# A nanobody against the strands and loops of a bacterial lipoprotein

The target was a bacterial lipoprotein, or possibly one domain of it. Its site was a stretch of β-strands and adjoining loops, rich in threonine and glycine, with several aspartates and a histidine among them.

Target sequence: MKKLFLLLLTAFIFIGCSSDDDTIYDFIGTWSGTYEGSDKGDFNFVVASDGKLTGTMHSTVKDENYVITGNVTDTGDLTGVIGTPSDGDFHGTLTREDKKGTGGWTNSVPTPTRAGTWTGAKNKQ

Starting nanobody (VHH), numbered sequentially along the chain: DVQLQESGGGLVQAGGSLRLSCAASGSVSKFLVMGWWRQAPGKEREFVARIFKDGSTLLADSVKGRFTISIDSAENTLALQMNRLKPEDTAVYYCFAWYRGPYWGQGTQVTVSS

The predicted pose of the binder on its target:
Amino acid sequence: MKKLFLLLLTAFIFIGCSSDDDTIYDFIGTWSGTYEGSDKGDFNFVVASDGKLTGTMHSTVKDENYVITGNVTDTGDLTGVIGTPSDGDFHGTLTREDKKGTGGWTNSVPTPTRAGTWTGAKNKQ
Amino acid sequence: DVQLQESGGGLVQAGGSLRLSCAASGSVSKFLVMGWWRQAPGKEREFVARIFKDGSTLLADSVKGRFTISIDSAENTLALQMNRLKPEDTAVYYCFAWYRGPYWGQGTQVTVSS
């Protein structure tokens, strides 16, 4: 009885000793998905170990590609631009638990400004 | 939960200025993106300006050089300074913010008369 209870207590302590920090590690890799709104298509991006984001949006309406650059924080905040910093954005949130992402985008080149939403997921490694 | 409330809209003559404000429930420093969109009668909502959490800004070409977007940390507001207003700036202006999802204000009317 007492020895079995002590064993359960040590198992509890072992499970609870893990240090958990918000690291970029869970977001590193390739992500892909779709976007929609006043334009639509697909995208992919890569998150590097320093949090740098690079990728491409492809418009299925215009048959054009746009470059995405930006940054992802260790809490999953995604801050990006489409093309140059003045041309558009690609912003959102990556979720560690389900490896999903959602956000919004704008693209002001060419006029008129287009905008919408995106959804995506981390690709399997 | 985030609530956004615009103010500062109204009627102004062409060439004039207005300053829009957007008050947020909670600190504006938490938002990944804040910005302004506008919708004129019979038109789709269009991008005007936005500010990222790091302070970097993007403005639509139609307002660049005339409009300025900023965060007023002391007032806890997003601002849009609109100078040299034109009749084509007439629209309902909406505040937007991103914090683990999108949030929109109710809109404020800006009318620029010739």

None of these binders was made or tested; structures and binding effects alike are predictions.

In the starting model, Leu32 of CDR1 lay against target Asp77, Thr79 and Gly92, and its neighbour Val33 against target His91. In CDR2, Arg50 formed a salt bridge with target Asp89, Phe52 covered target Thr79, Val81 and Asp89, and Leu58 met target Ser86 and Gly88. Trp98 of CDR3 spread over target His91, Gly92, Thr102 and Gly103 and hydrogen-bonded to target Thr93. Framework Phe47 rested on target Thr106 and Thr113.

## The three CDRs across the strands

The first design, Leu32Ile + Phe52Trp + Leu58Pro + Phe96Tyr, was predicted to impair binding relative to the start. It reshaped three side chains that packed on the target and one that grazed target His91. No reliable pose emerged, so the added bulk at binder position 52 and the backbone restriction of proline were only possible causes.

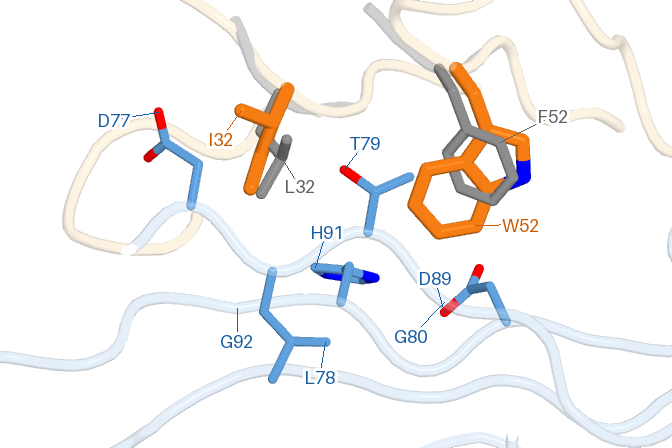
Phe52Trp and Leu32Ile laid onto the earlier pose near target Asp77, Thr79 and Asp89, with old side chains gray, new ones orange and target residues blue. Dashes in these pictures mark polar contacts in a single prediction; only those that persist from model to model count as bonds in the text.

Leu32Tyr + Phe52Gln + Phe96His + Trp98Asn also impaired predicted binding, and the nanobody could not be placed with confidence. Asparagine can form hydrogen bonds, but it lacks the broad ring that had covered target His91 and Gly92. That loss may have mattered, though it could not be separated from the other mutations.

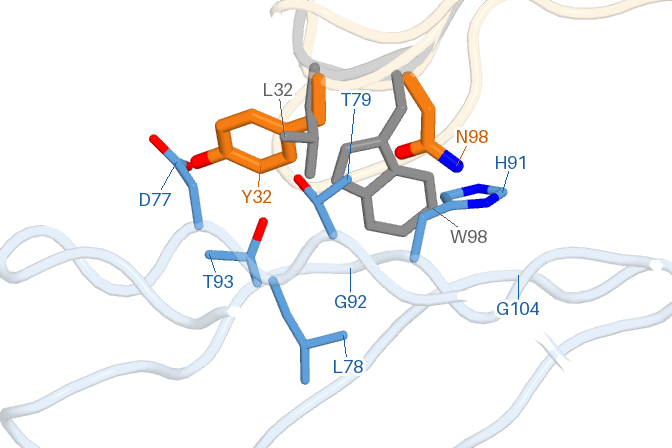
Trp98Asn and Leu32Tyr superimposed on the earlier pose, beside target Asp77, Thr79, His91 and Thr93.

On its own, Arg100Gly in CDR3 was predicted to impair binding. The arginine had only brushed target Thr93 and the mutant had no dependable pose, so the contacts did not explain the result.

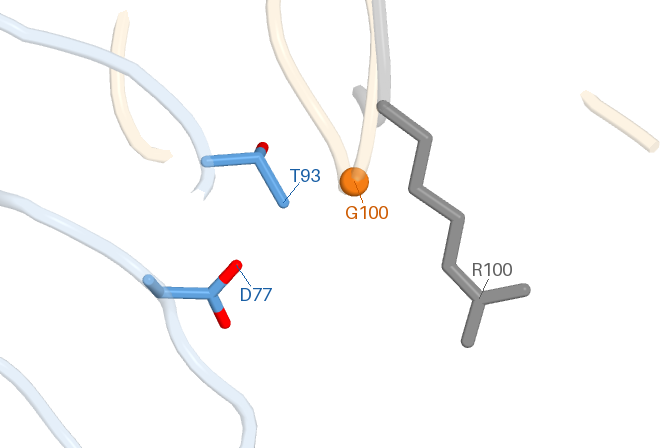
Arg100Gly near target Asp77 and Thr93.

With Val33Thr + Arg50Lys + Phe52Trp + Leu59Gln, the predicted impairment was large. Binder Leu59 had made no steady contact, but the other three had touched target His91, Asp89 or the strand carrying Thr79. Lysine keeps arginine's charge without its flat, forked group, and may have paired less well with target Asp89. No trustworthy pose was available to check this.

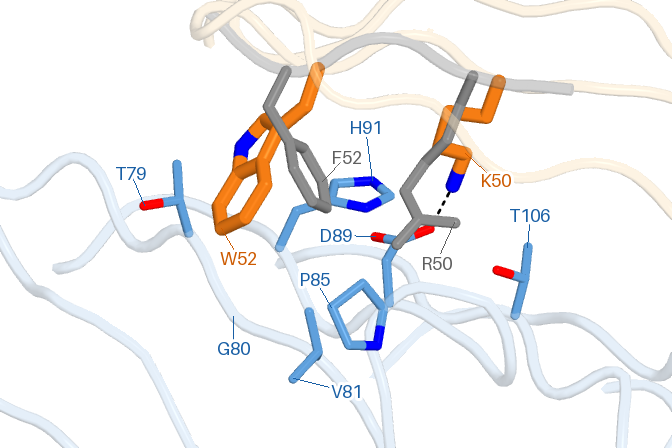
Phe52Trp and Arg50Lys with target Thr79, Val81, Pro85 and Asp89.

Phe52Tyr was predicted to impair binding. The phenylalanine had sat against target Thr79, Val81 and Asp89, whereas the tyrosine mutant found no convincing placement. Perhaps this spot could not accommodate a ring extended by a hydroxyl.

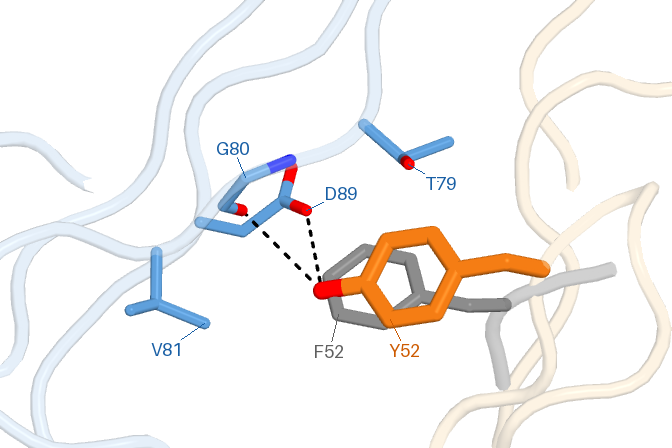
Phe52Tyr beside target Thr79, Val81 and Asp89.

Arg50Thr severely impaired computed binding and left the pose uncertain. Threonine is short and neutral, so it could not reproduce the salt bridge to target Asp89. Since nothing else changed, losing that pairing was the likeliest explanation.

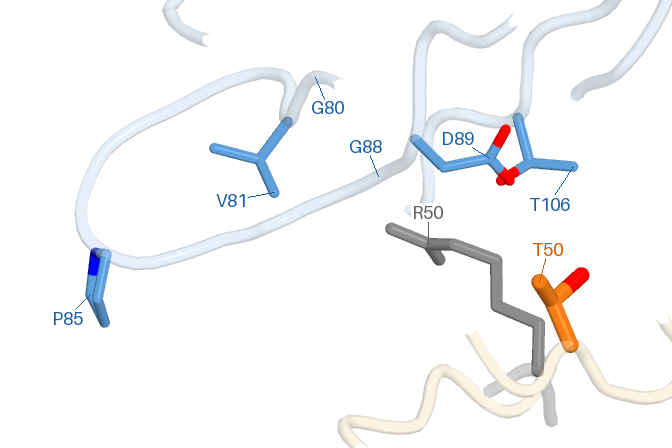
Arg50Thr with target Pro85, Asp89 and Thr106.

A large impairment was also predicted for Leu32Ile + Val33Gln + Leu58Val + Phe96Asn. Both leucines gave way to β-branched residues, and both nonpolar side chains near target His91 became amides. Packing may have suffered in several places, but the model was too uncertain to show where.

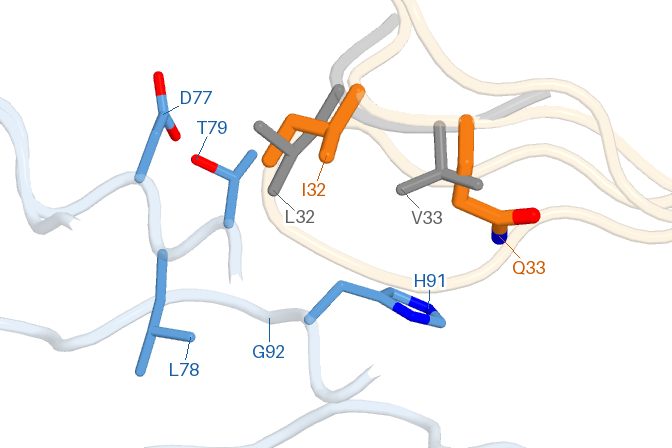
Leu32Ile and Val33Gln near target Asp77, Thr79 and His91.

The conservative mutation Leu58Met was predicted to impair binding. Leucine had rested on target Ser86 and Gly88, where a loop joins a strand. The more flexible methionine might cost more to hold in place, although its contacts could not be established.

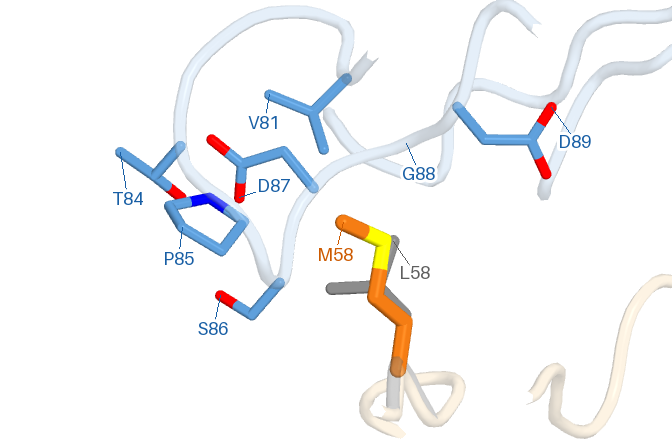
Leu58Met laid onto the earlier pose, by target Pro85, Ser86 and Gly88.

Trp98Phe was predicted to impair binding greatly, and gave no reliable pose. Phenylalanine kept an aromatic face for target His91 and Gly92, but lacked the ring nitrogen needed to hydrogen-bond to target Thr93. Aromatic character alone was apparently not enough.

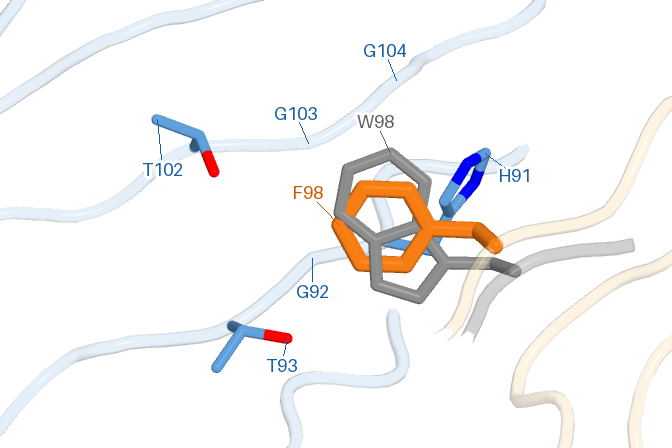
Trp98Phe with target His91, Gly92, Thr93 and Thr102.

Predicted binding was impaired by Phe96Gln as well. The ring had made only glancing contact with target His91, which hardly accounted for the loss, and the mutant's pose was unresolved. The phenylalanine may have helped support the base of CDR3.

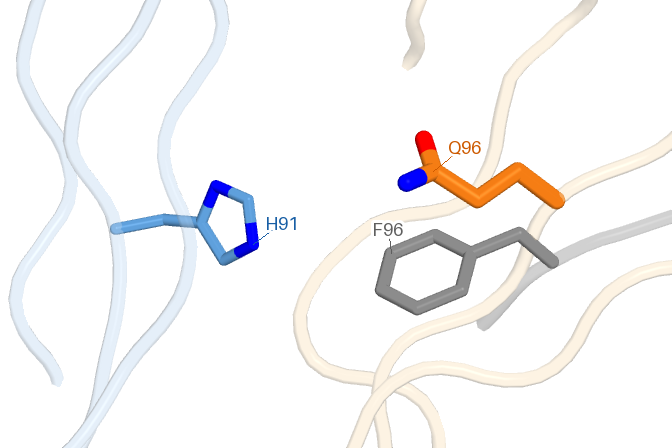
Phe96Gln next to target His91.

Arg50Ile brought a large predicted impairment, again without a credible pose. Isoleucine offered nonpolar surface but no charge for target Asp89. Together with the threonine result, this suggested that a short neutral side chain could not stand in for arginine, whether polar or greasy.

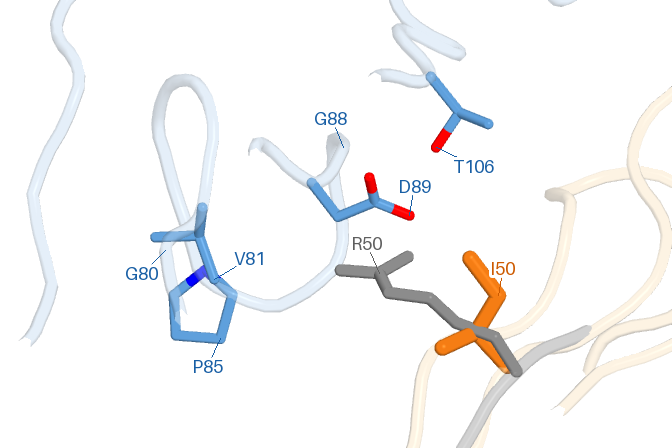
Arg50Ile superimposed on the earlier pose, near target Pro85, Asp89 and Thr106.

Leu32Gly + Val33Gly + Leu58Val + Phe96Val was predicted to impair binding severely. Every mutation removed bulk, and CDR1 lost the side chains that had met target Asp77, Thr79 and His91. Lost packing and a looser loop were both plausible, but no firm pose distinguished them. The starting nanobody remained the best design so far, with no mutation carried forward.

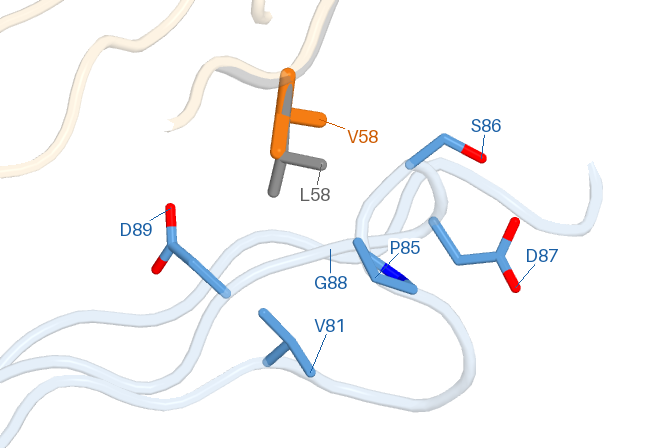
Leu58Val laid onto the earlier pose, beside target Ser86 and Gly88.

## Around target His91 and Thr79

Trp98His was predicted to improve binding and became the best design so far. Histidine gave up tryptophan's contacts with target Thr102 and Gly103, but still lay on target His91 and Gly92 and kept the hydrogen bond to target Thr93. Set beside phenylalanine, it suggested that a ring's ability to hydrogen-bond mattered more than its size. Elsewhere, binder Asp54 gained a contact with target Pro85.

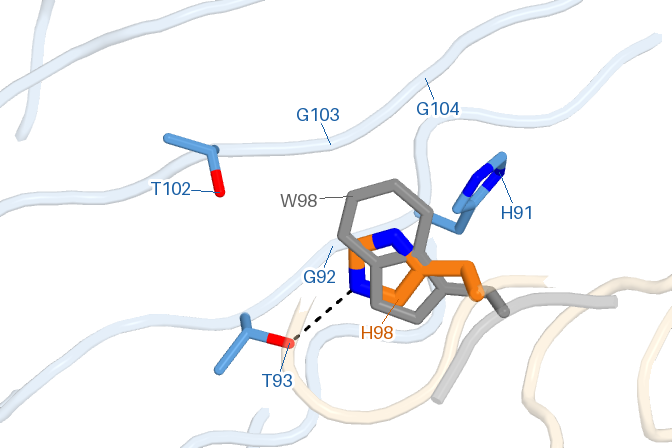
Trp98His with target His91, Gly92, Thr93, Thr102 and Gly103.

Added to that design, Phe52Leu improved predicted binding and was kept. Leucine stayed against target Asp89 but exchanged target Thr79 and Val81 for Pro85, while binder Asp54 lost its contact with that proline. A compact aliphatic side chain may have fitted better beside the nonpolar proline ring, consistent with the poorer prediction for the larger tyrosine.

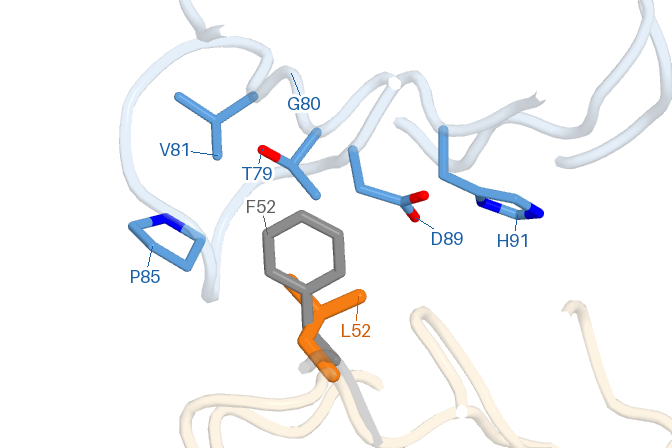
Phe52Leu among target Thr79, Val81, Pro85 and Asp89.

Leu32Phe + His98Trp + Arg100Gly + Gly101Ala was predicted to improve binding further, and all four mutations were carried forward alongside Leu52. Binder Phe32 lay on target Thr79 and His91, where leucine had met Asp77 and Thr79. The restored Trp98 regained target Thr102 and Gly103, kept the bond to target Thr93 and added one to the backbone of target Gly92. A backbone hydrogen bond to target Thr93 passed from binder position 101 to the new Gly100, leaving Ala101 scarcely in contact.

No single mutation could take the credit. Arg100Gly alone had impaired predicted binding, and histidine had earlier outdone tryptophan, so these residues may have depended on their surroundings. Moving the glycine by one position perhaps let CDR3 settle differently against the strand.

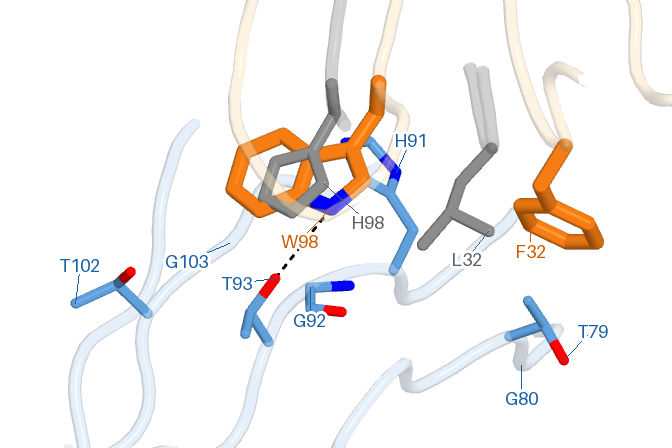
His98Trp and Leu32Phe with target Thr79, His91, Gly92 and Thr93.

## The polar contacts at target Asp89 and Thr93

Against this new best design so far, Arg50Ser was predicted to impair binding greatly. Besides its salt bridge to target Asp89, the arginine had by now been hydrogen-bonding to target Thr106 and the backbone of target Pro85. Serine gave no dependable pose and was presumably too short to span these partners, as well as uncharged.

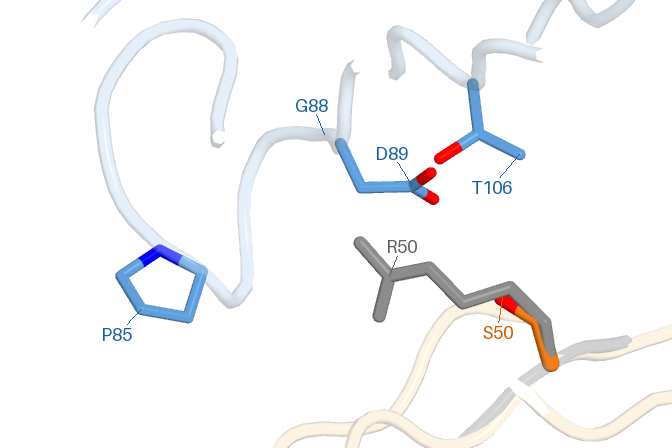
Arg50Ser laid onto the earlier pose, with target Pro85, Asp89 and Thr106.

Trp98Leu caused a large impairment in computed binding and left the complex poorly defined. Leucine had neither a flat ring to lay over target His91 and the neighbouring glycines nor a polar group for target Thr93. This fitted the idea that the position needed both.

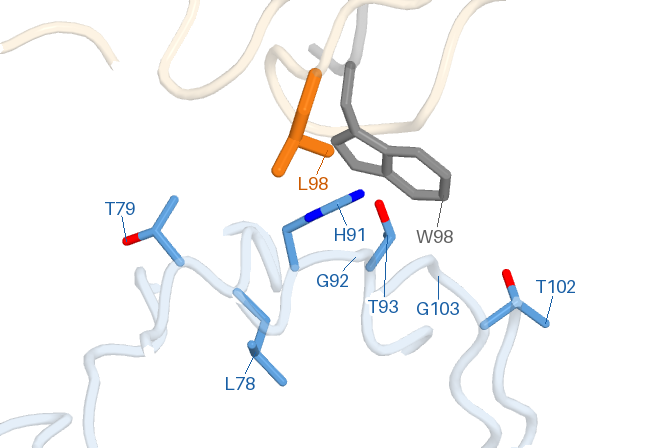
Trp98Leu near target His91, Gly92, Thr93 and Gly103.

For Arg50Lys + Ser56Asp + Thr57Gly + Phe96Thr, the prediction was severely impaired binding, with no secure pose. Binder Ser56 had rested on target Pro85, while binder Thr57 and Phe96 had skimmed target Ser86 and His91, respectively. Lysine may have failed to maintain arginine's hydrogen bonds, and the new aspartate may have been repelled by an already acidic region. Neither effect was isolated.

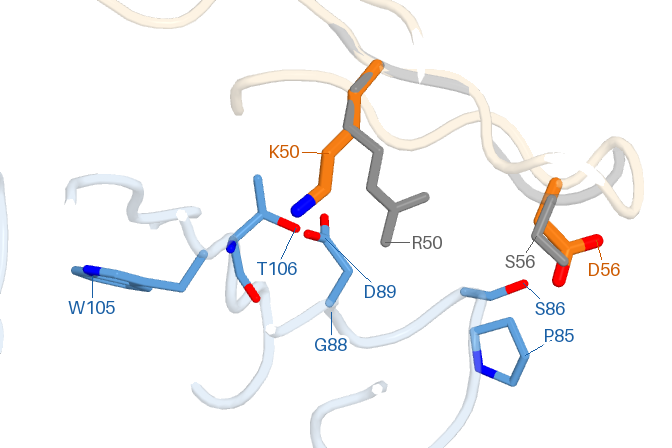
Arg50Lys and Ser56Asp superimposed on the earlier pose, near target Pro85, Ser86, Asp89 and Thr106.

## The whole interface

The best design overall carried Leu32Phe + Phe52Leu + Arg100Gly + Gly101Ala, which together were predicted to improve binding greatly over the start. Its interface was modelled with confidence.

Final sequence: DVQLQESGGGLVQAGGSLRLSCAASGSVSKFFVMGWWRQAPGKEREFVARILKDGSTLLADSVKGRFTISIDSAENTLALQMNRLKPEDTAVYYCFAWYGAPYWGQGTQVTVSS

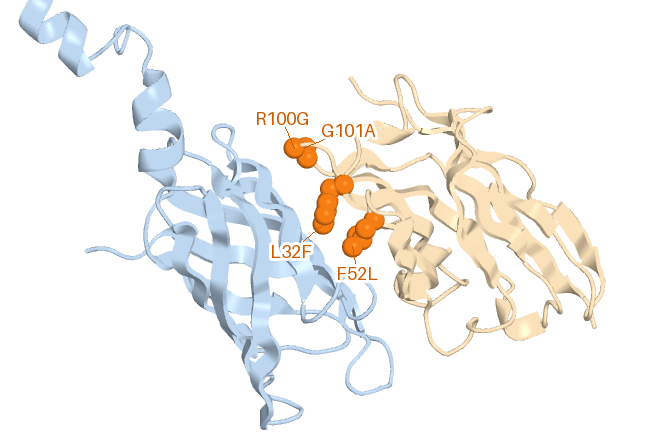
The final complex, with the target pale blue, the binder pale orange and the side chains that differ from the start as orange spheres.

The predictions favored two anchors on the binder. One was arginine at position 50, long and charged enough to pair with target Asp89 while reaching target Pro85 and Thr106. The other was a hydrogen-bonding ring at position 98, tryptophan or histidine, lying over target His91 and Gly92 and bonding to target Thr93.

Around these, they favored leucine at binder position 52 against target Pro85 and, as a set with Trp98, Phe32 beside target His91 and Gly100 followed by Ala101. The final model also placed binder Val33 on target His91, Ser56 on target Pro85, and Leu58 on target Thr106, Ser108 and Thr113. Framework Trp37 and Phe47 met target Ala115, and framework Asp61 hydrogen-bonded to target Thr113, though these three were never varied.

The predictions argued most strongly against short neutral residues at binder position 50 and purely nonpolar ones at 98. They also disfavored tyrosine at 52, methionine at 58, glutamine at 96, and glycine at 100 as a lone change to the starting nanobody.